Engineer: This site poses a mixed problem. Acidic side chains crowd around a greasy patch, and an exposed arginine sits close by. A binder needs positive charge for the acids, oil for the patch, and something that suits the arginine without repelling its neighbors. The target is a bacterial thymidylate synthase/dCMP hydroxymethylase domain-containing protein, and the binder is an 88-residue helical miniprotein.

Target sequence: MFTVTAHTLGECWQKCIETVLAEGVRHYDEDVAIYEVLGLCVEIERPSSEDLFIESVGDHQVINKMLEKFSKGVVMNDRPFTYGQLIYDMNGVDQFEWMLKRLRDKPETKSATISLVTPGLDDLNLPCLSTLDAKIRNGELHLQFFFRSQNIFGRQYANFLALATLFESLADRAGASVGSMSGYIASAHIYEYDIADARKLIGTQAIQVTDQYYFKGPASVRT
Starting binder: SKGEMILAAAVELLAYIQEAVDDVFERARKNGGISDKDRALLKELLKQAKESKAAVESASNRDTDTAQRIIILLEGAIRILERVIKQK

In silico complex, binder last:
Amino acid sequence: MFTVTAHTLGECWQKCIETVLAEGVRHYDEDVAIYEVLGLCVEIERPSSEDLFIESVGDHQVINKMLEKFSKGVVMNDRPFTYGQLIYDMNGVDQFEWMLKRLRDKPETKSATISLVTPGLDDLNLPCLSTLDAKIRNGELHLQFFFRSQNIFGRQYANFLALATLFESLADRAGASVGSMSGYIASAHIYEYDIADARKLIGTQAIQVTDQYYFKGPASVRT
Amino acid sequence: SKGEMILAAAVELLAYIQEAVDDVFERARKNGGISDKDRALLKELLKQAKESKAAVESASNRDTDTAQRIIILLEGAIRILERVIKQK
């Protein structure tokens, strides 16, 4: 099990890629090889739906599709349900509004948790994101998540933007400021066909720019 | 070299832009919108991002992997700034 801490969504994504590339065990998902870490815990201190690194280097078609998947009232023909349906209309229950009401009624509640999995599912439609939890402490909202599985290189950045968007809305409506976003990824993996691109993204040039980019001294001359 | 100084300045600007956008969003949530002062700050940063991108594109080292990655980041920063400036 590994832990990544980061300031931003984009930094977290790079560190997760780096962790899977360094520590991943080669495994087969049917006929396709993956590199996999079992158990990856992440913490993002300053999550934002406007993330510079993800905006710049993420696939915007993937991002837009993921944002649509998390949206209220959207139906997609290529799947039986969306995260938006599971969050906003799971069998007629708006789980987002339910969570918001609990946070408003008792801000320090430990019980503002929702599940996206229906017990007893035995088909291929089991969602990767299974659980969302919110805590308000000292006026800050903290969002926590559980992914049973995540394609780190291909999907994590889009998942993060969609979660940050939801998180910002929940914080605003609950009257809290945005705090941290954290969670657990049970199968954190990179497909073998993505390994070259993943190494390229976090290679020496990307790391150098990213390290300088995340330096906390604004306008300071580093040399 | 002059090219290396241009790239270093762009990296420092990118770091500042991300921090500034995050701070503006937090203030906007508290105040019910983006203030005139914060909007002016973002407009100035947008101008600087465009100028920095032009400088990198004209630099002697523009064809390096580092310069090209910085151009991509500056393009992303410009898109974020333009989007945020338009918000209420």
């Amino acid at each position: 099990m590994f832990t990544v801490t980061a300031h931003t969504l984009g930094e977290c994504w790079q560190k997760c890629i780096e962790t899977v590339l360094a520590e991943g065990v080669r495994h087969y998902d049917e006929d396709v090889a993956i590199y996999e870490v079992l158990g990856l815990c992440v913490e993002i201190e300053r999550p934002s739906s406007e993330d510079l690194f993800i905006e710049s280097v993420g696939d915007h078609q993937v991002i837009n599709k993921m944002l649509e998947k998390f949206s209220k009232g959207v139906v997609m023909n290529d799947r039986p349900f969306t995260y938006g349906q599971l969050i906003y209309d799971m069998n007629g229950v708006d789980q987002f509004e339910w969570m918001l009401k609990r946070l408003r009624d008792k801000p320090e509640t430990k019980s503002a948790t929702i599940s996206l999995v229906t017990p007893g599912l035995d088909d291929l439609n089991l969602p990767c994101l299974s659980t969302l939890d919110a805590k308000i402490r000292n006026g800050e909202l903290h969002l926590q998540f559980f992914f049973r599985s995540q394609n780190i290189f291909g999907r994590q950045y889009a998942n993060f933007l969609a979660l940050a968007t939801l998180f910002e809305s929940l914080a605003d409506r609950a009257g809290a400021s945005v705090g941290s976003m954290s969670g657990y990824i049970a199968s954190a993996h990179i497909y073998e066909y993505d390994i070259a691109d993943a190494r390229k993204l976090i290679g020496t040039q990307a790391i150098q720019v990213t390290d300088q980019y995340y330096f906390k001294g604004p306008a300071s001359v580093r040399t | 070299s002059k090219g290396e100084m241009i790239l270093a300045a762009a990296v420092e600007l990118l770091a500042y832009i991300q921090e500034a956008v995050d701070d503006v969003f937090e203030r906007a949530r508290k105040n019910g919108g983006i203030s005139d002062k914060d909007r002016a700050l973002l407009k100035e940063l947008l101008k600087q991002a465009k100028e920095s991108k032009a400088a990198v594109e004209s630099a002697s080292n523009r064809d390096t992997d580092t310069a090209q990655r910085i151009i991509i980041l500056l393009e992303g920063a410009i898109r974020i700034l333009e989007r945020v400036i338009k918000q209420k």

How does the starting binder meet the surface?

Analyst: Through helices 1 and 3. On the binder's helix 3, Arg79 and Arg83 pair with the target's Glu55 and Glu50, while Ile80 lies between them against Leu52. On helix 1, Leu14 and Gln18 also meet Leu52. All of this is computed: the structures are models, and whether a change helps or hurts binding is a calculation too, not a measurement.

Engineer: Start with Q87N, in the loop after helix 3. Gln87 makes only slight contact with the target's Glu50. Does a shorter amide matter?

Analyst: Predicted binding is reduced, so the running best stays as it is. Asn87 has no lasting contact with the target. It keeps the amide but is shorter, which probably costs it that touch on Glu50.

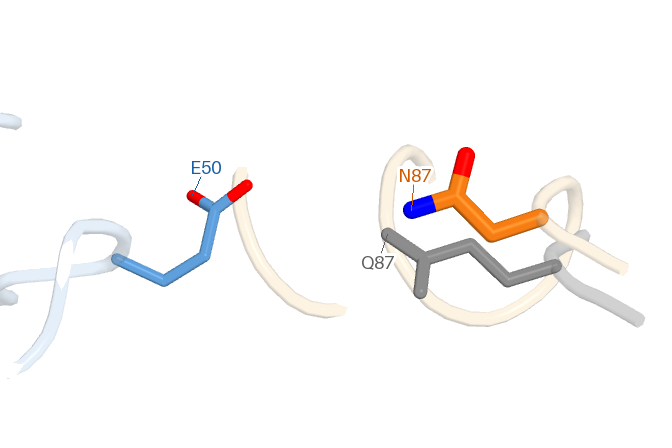
Q87N near the target's Glu50, with the old side chain in gray, the new one in orange and the target in blue. Only one of the repeated predictions is pictured each time, with dashes for its possible hydrogen bonds; the text goes by what most predictions agree on, which may be fewer bonds.

Engineer: Next is R79Y on helix 3. Arg79 forms a salt bridge with the target's Glu55 and a hydrogen bond to its backbone. What if an aromatic ring replaces it?

Analyst: A large predicted loss, and Arg79 stays. The model offers no trustworthy placement for the variant, so its contacts can't be read. The likely reason is charge: tyrosine has no positive group to pair with Glu55.

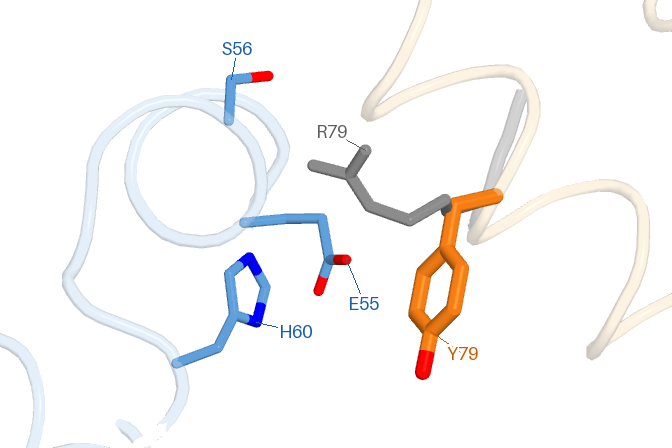
R79Y, laid onto the earlier design's pose, beside the target's Glu55, Ser56 and His60.

Engineer: Now two changes together on helix 1, E12P and D22G. Glu12 has no lasting contact, and Asp22 only grazes the target's Ser48.

Analyst: Predicted affinity is higher, and the pair is carried forward. Pro12 now rests on the target's Pro218, while Gly22 touches nothing steadily. The pose shifts as well: Gln18 reaches Thr8, and Glu19 forms a salt bridge with Arg46. Two nonpolar prolines make a reasonable contact, but nothing here separates the two changes.

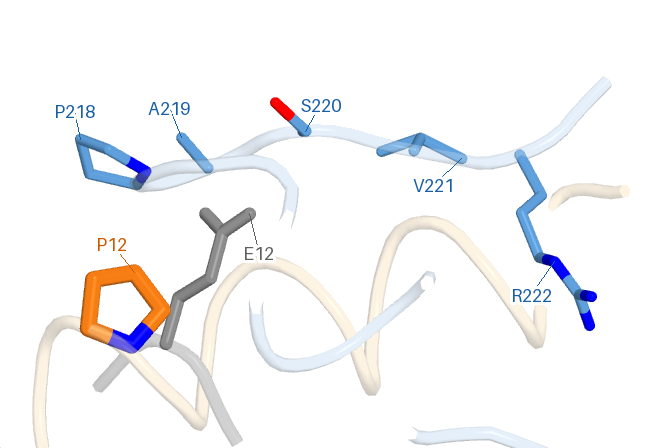
E12P near the target's Pro218, Ala219, Ser220, Val221 and Arg222.

Engineer: From that design, take E4Q with R29Q. Glu4 touches nothing steadily; Arg29 forms a salt bridge with the target's Glu168. Can a neutral amide replace it?

Analyst: The pair is predicted to destabilize the complex badly, and it is dropped. Gln4 still makes no lasting contact. Gln29 hydrogen-bonds to the backbone of Ala176 instead, and Gln18 loses Thr8. The lost charge pairing with Glu168 is a plausible cause, though the changes came together.

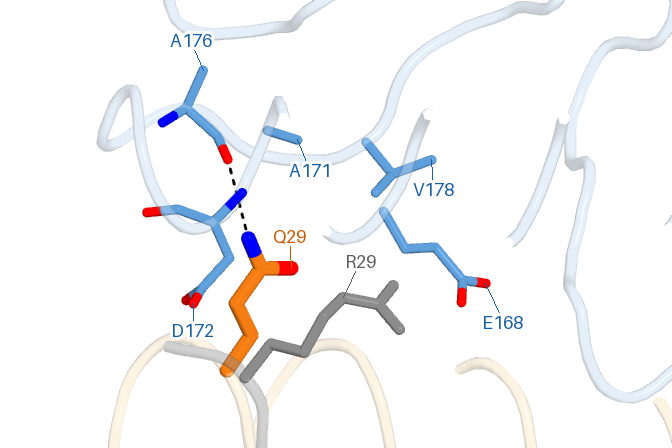
R29Q, with the old binder laid onto the new pose, near the target's Glu168, Ala171, Asp172, Ala176 and Val178.

Engineer: Then I80Y and R83Q, both on helix 3. Ile80 packs against the target's Glu50, Leu52 and Glu55, and Arg83 makes salt bridges with both glutamates.

Analyst: Predicted binding falls sharply, so both original residues remain. Neither new side chain has a reliable modelled position. Glutamine can't supply Arg83's charge, and tyrosine is bulkier and more polar than isoleucine. Either could be at fault.

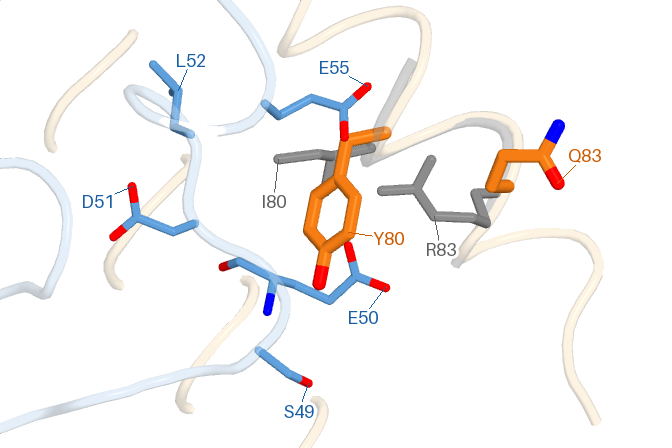
I80Y and R83Q, laid onto the earlier design's pose, near the target's Ser49, Glu50, Asp51, Leu52 and Glu55.

Engineer: What about R69N, alone on helix 3? Arg69 hydrogen-bonds to the backbone of the target's Leu201.

Analyst: This change is predicted to stabilize the complex by a wide margin, and it joins the running best. Asn69 gives up that hydrogen bond and settles against Gly217 and Pro218. Elsewhere, Gln18 gains Tyr213 and Arg29 gains Asp172. A smaller, uncharged side chain may let the helix sit better here, but that is only an inference.

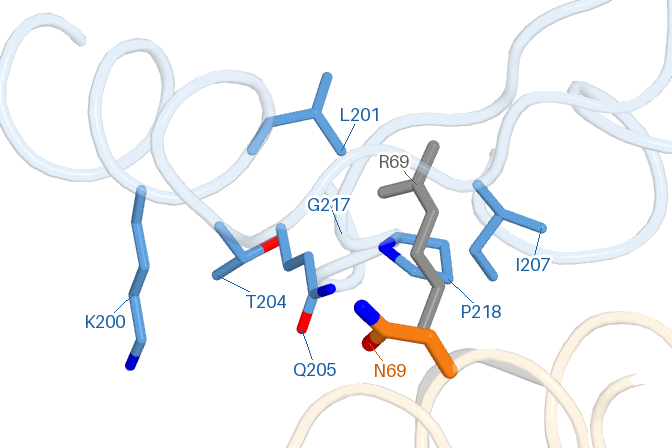
R69N near the target's Lys200, Leu201, Thr204, Gln205, Ile207, Gly217 and Pro218.

Engineer: If smaller is good at 69, is greasy good too? N69F comes with I80T. Asn69 lies against Gly217 and Pro218, and Ile80 still covers Leu52 and its two glutamate neighbors.

Analyst: The pair brings a large predicted loss and is set aside. Phe69 finds plenty of company in Phe53, Val57, Ala206 and Ile207, but Thr80 keeps only Leu52, and Arg83 loses its bridge to Glu55. Threonine offers less greasy surface than isoleucine, which may contribute; the two effects can't be separated.

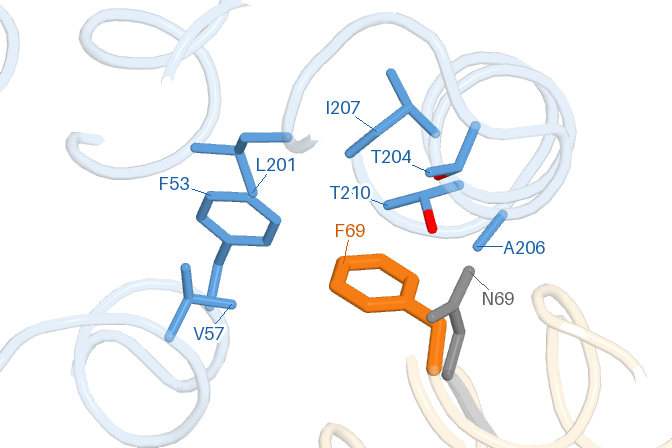
N69F near the target's Phe53, Val57, Leu201, Thr204, Ala206, Ile207 and Thr210.

Engineer: Consider G22A with R29K. Gly22 brushes the target's Arg46, and Arg29 packs on Asp172. Lysine at least keeps the positive charge.

Analyst: Even so, predicted affinity is far lower, and neither change is kept. Ala22 brushes Arg46 much as glycine did. Lys29 makes only light contact with Glu168 and Asp172, and Gln18 loses Tyr213. If position 29 is responsible, charge alone isn't enough; arginine's larger head group may matter.

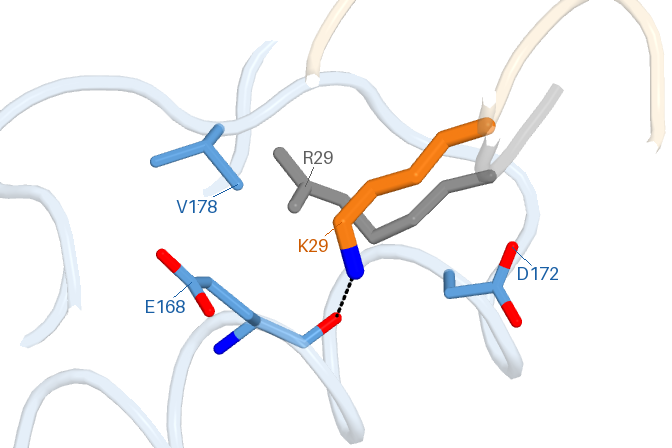
R29K near the target's Glu168, Asp172 and Val178.

Engineer: Here is a harsher pair, R29G and A77I. Arg29 packs on Asp172, while Ala77, on helix 3, sits lightly by Leu52.

Analyst: It is predicted to diminish binding severely, so the running best is unchanged. No dependable pose comes out for either residue. Glycine has no side chain to reach the acids, and isoleucine adds bulk where alanine was small. The blame can't be divided.

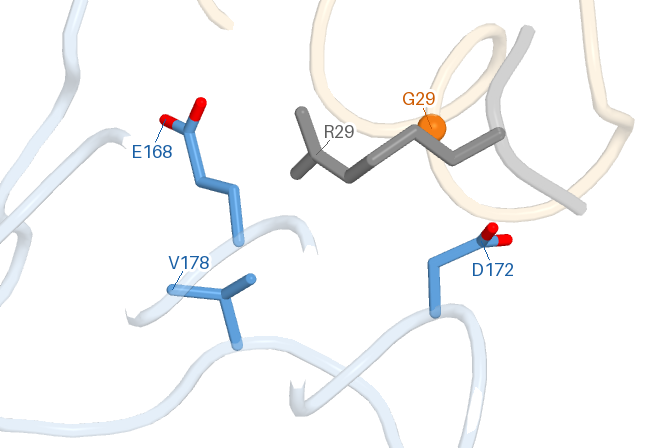
R29G, laid onto the earlier design's pose, near the target's Glu168, Asp172 and Val178.

Engineer: Next, E19A and I72L. Glu19 bridges to the target's Arg46 and hydrogen-bonds to His7 and Tyr213. Ile72 packs on Ser56 and Pro218, and its backbone hydrogen-bonds to Ser56.

Analyst: Another heavy predicted loss, and both changes are rejected. Ala19 holds nothing steadily. Leu72 keeps the backbone bond but trades Pro218 for Val57. The pose shifts, and Asp23 also loses Arg46. Alanine can't replace Glu19's charge, yet the pairing leaves the cause open.

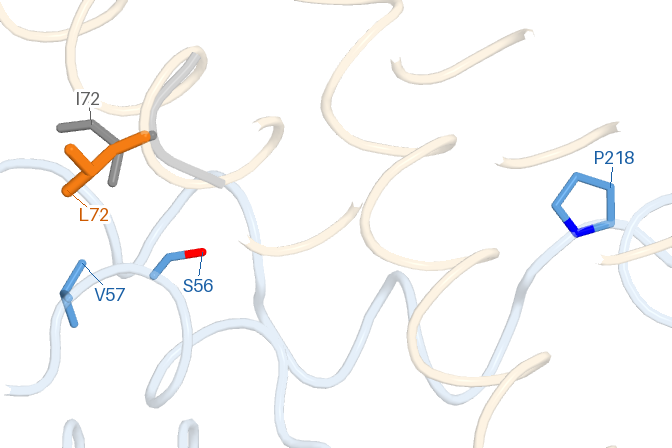
I72L near the target's Ser56, Val57 and Pro218.

Engineer: Back on helix 1, G22T and F25L come together. Gly22 barely meets Arg46, and Phe25 has only faint contact with Ser49 and Glu168.

Analyst: Predicted binding is improved, and both are carried forward. Thr22 now packs on Arg46, and Leu25 on Glu50. Glu26 gains a salt bridge with Arg46, though Gln18 loses Thr8. The extra side chain at 22 and the smaller one at 25 may both fit better, but their shares are unknown.

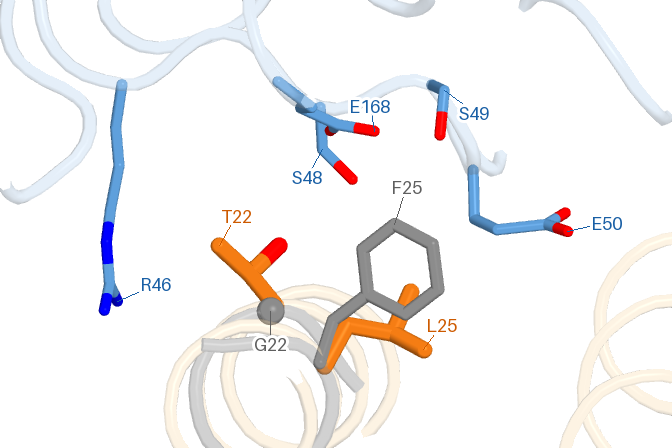
F25L and G22T near the target's Arg46, Ser48, Ser49, Glu50 and Glu168.

Engineer: Position 77 returns by itself as A77E. Ala77 lightly touches the target's Leu52 and Ser56.

Analyst: Predicted affinity drops a long way, and Ala77 stays. Glu77 does gain a hydrogen bond to His60, but the whole binder settles into a different pose. A longer, charged side chain probably doesn't suit this spot beside Leu52. One new hydrogen bond doesn't guarantee a better interface.

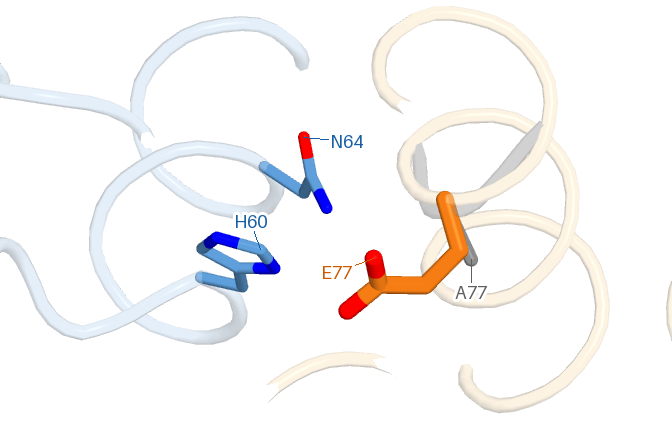
A77E, with the old binder laid onto the new pose, near the target's His60 and Asn64.

Engineer: T22V with N69R puts arginine back at 69. Thr22 packs on Arg46, and Asn69 now packs on Gln205.

Analyst: Predicted binding is essentially unchanged, so the running best stands. Val22 still packs on Arg46. Arg69 recovers the bond to Leu201's backbone and adds Ala206, while Arg29 loses Asp172. The earlier gain from asparagine may therefore depend on the surrounding design, or valine may be offsetting a cost.

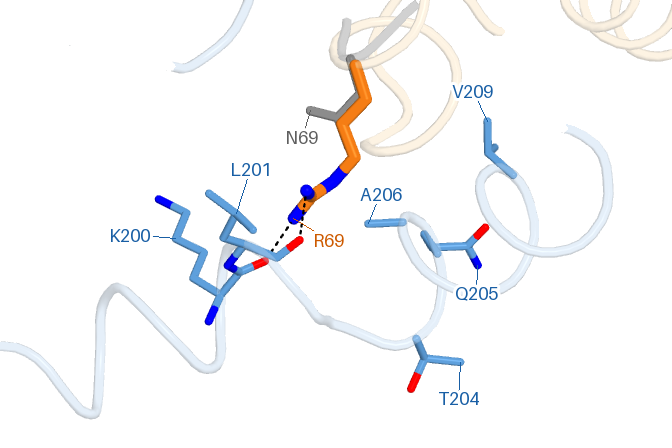
N69R near the target's Lys200, Leu201, Thr204, Gln205, Ala206 and Val209.

Engineer: Does Glu19 need its charge? E19Q tests it alone; Glu19 bridges to Arg46 and hydrogen-bonds to His7.

Analyst: There is no clear predicted gain or loss, and Glu19 is retained. Gln19 drops both contacts, grazes Arg222 instead, and the pose shifts. In this design, the bridge appears dispensable.

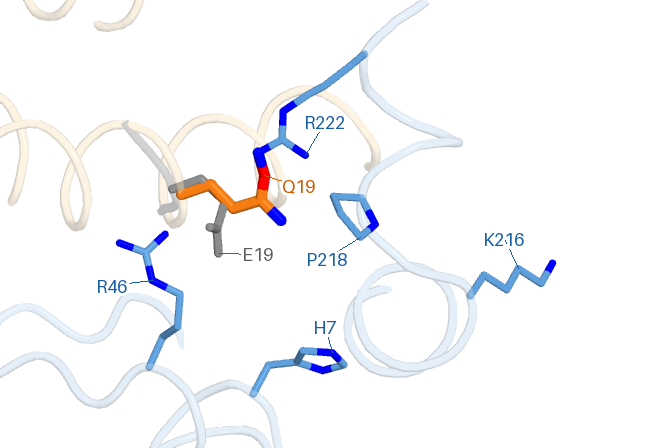
E19Q near the target's His7, Arg46, Lys216, Pro218 and Arg222.

Engineer: Now N69T and I70D, neighbors on helix 3. Asn69 packs on Gln205; Ile70 has no steady contact.

Analyst: The prediction is level with the running best, which is kept. Thr69 only skims Thr204, and Asp70 skims Gln212 and Tyr213. With the shifted pose, Pro12 reaches Tyr214 and Leu73 reaches Ala206. Small polar residues seem tolerable at 69, unless the two changes cancel out.

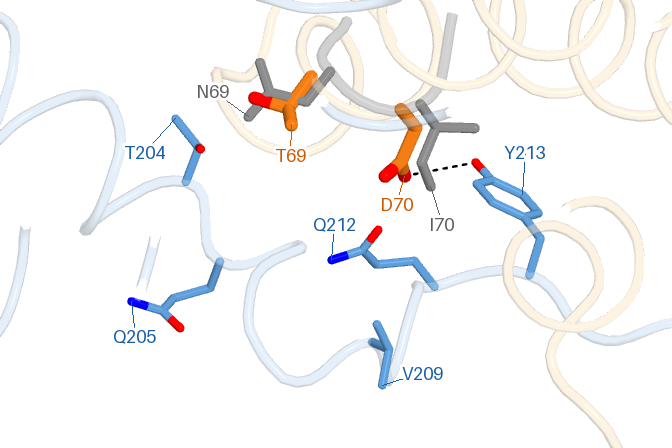
N69T and I70D near the target's Thr204, Gln205, Val209, Gln212 and Tyr213.

Engineer: E19M pairs with R79H. Glu19 holds Arg46 and His7, and Arg79 holds Glu55 by salt bridge and backbone hydrogen bond.

Analyst: This pair is predicted to weaken binding, so it goes no further. Met19 brushes Arg46 and Gly217, His79 has only a faint touch on Glu55, and Ile80 picks up Asp51. Since E19Q costs nothing clear, the weakened hold on Glu55 is the likelier cause, but methionine isn't cleared.

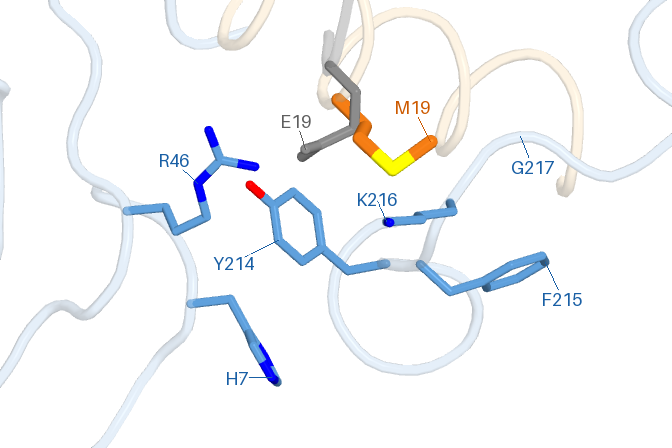
E19M near the target's His7, Arg46, Tyr214, Phe215, Lys216 and Gly217.

Engineer: T22D puts an acid beside Arg46, which Thr22 already packs against. Shouldn't opposite charges help?

Analyst: Predicted binding collapses instead, and Thr22 stays. Asp22 hydrogen-bonds to Ser48, the pose shifts, and Glu19 loses Arg46 and His7. E19Q loses those same contacts without clear harm, so they can't be the whole explanation. The contacts leave this result partly unexplained.

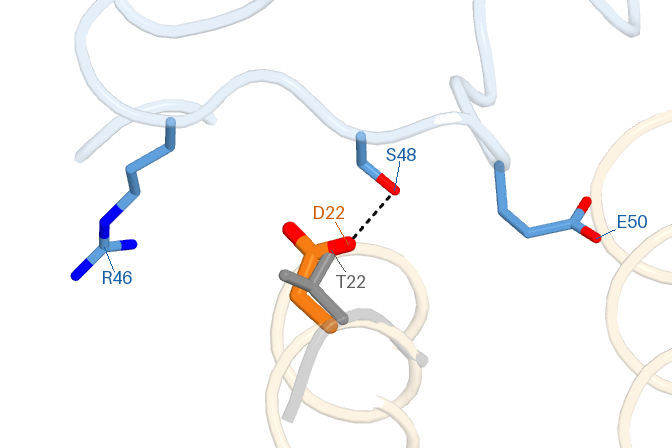
T22D near the target's Arg46, Ser48 and Glu50.

Engineer: And R29D with R83I? Arg29 bridges to Glu168 and packs on Asp172; Arg83 bridges to Glu50 and Glu55.

Analyst: A severe predicted loss, with no reliable pose for either new residue; both arginines stay. Aspartate would put negative charge near acids, and isoleucine removes a positive charge. Both fit the result, but neither is isolated.

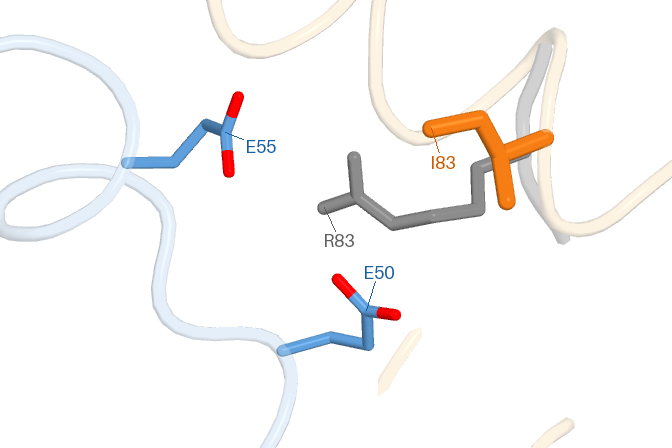
R83I, laid onto the earlier design's pose, near the target's Glu50 and Glu55.

Engineer: So which design stands at the end?

Analyst: The one carrying E12P, D22T, F25L and R69N relative to the start. Its predicted binding is far better than the starting binder's, and its modelled interface is confident.

Final binder: SKGEMILAAAVPLLAYIQEAVTDVLERARKNGGISDKDRALLKELLKQAKESKAAVESASNRDTDTAQNIIILLEGAIRILERVIKQK

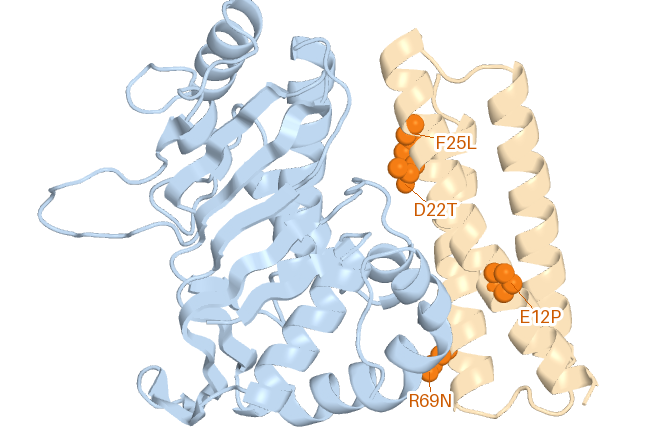
The whole final complex, with the target pale blue, the binder pale orange, and the side chains that differ from the start shown as orange spheres.

Engineer: What does this target want from a binder?

Analyst: The predictions favor arginines facing the acids. Arg79 has the clearest case, opposite Glu55. Arg83, opposite Glu50 and Glu55, and Arg29, by Glu168 and Asp172, look important too, but every change to them came with another. Even lysine at 29 accompanied a large loss.

Between the arginines, they favor a greasy residue such as Ile80 over Leu52, again with paired evidence, and a small Ala77, where glutamate alone does serious harm. At 22, threonine or valine seems to suit Arg46, while aspartate is best avoided. Leucine at 25 and proline at 12 arrived in winning pairs, so their own worth is unproven.

Position 69 is more forgiving: asparagine gave a large gain, yet threonine and arginine later held level in pairs. Glu19 can become glutamine without clear cost. The broader lesson is to keep the charge pairs around a greasy center, and not to judge a change by its new contacts alone.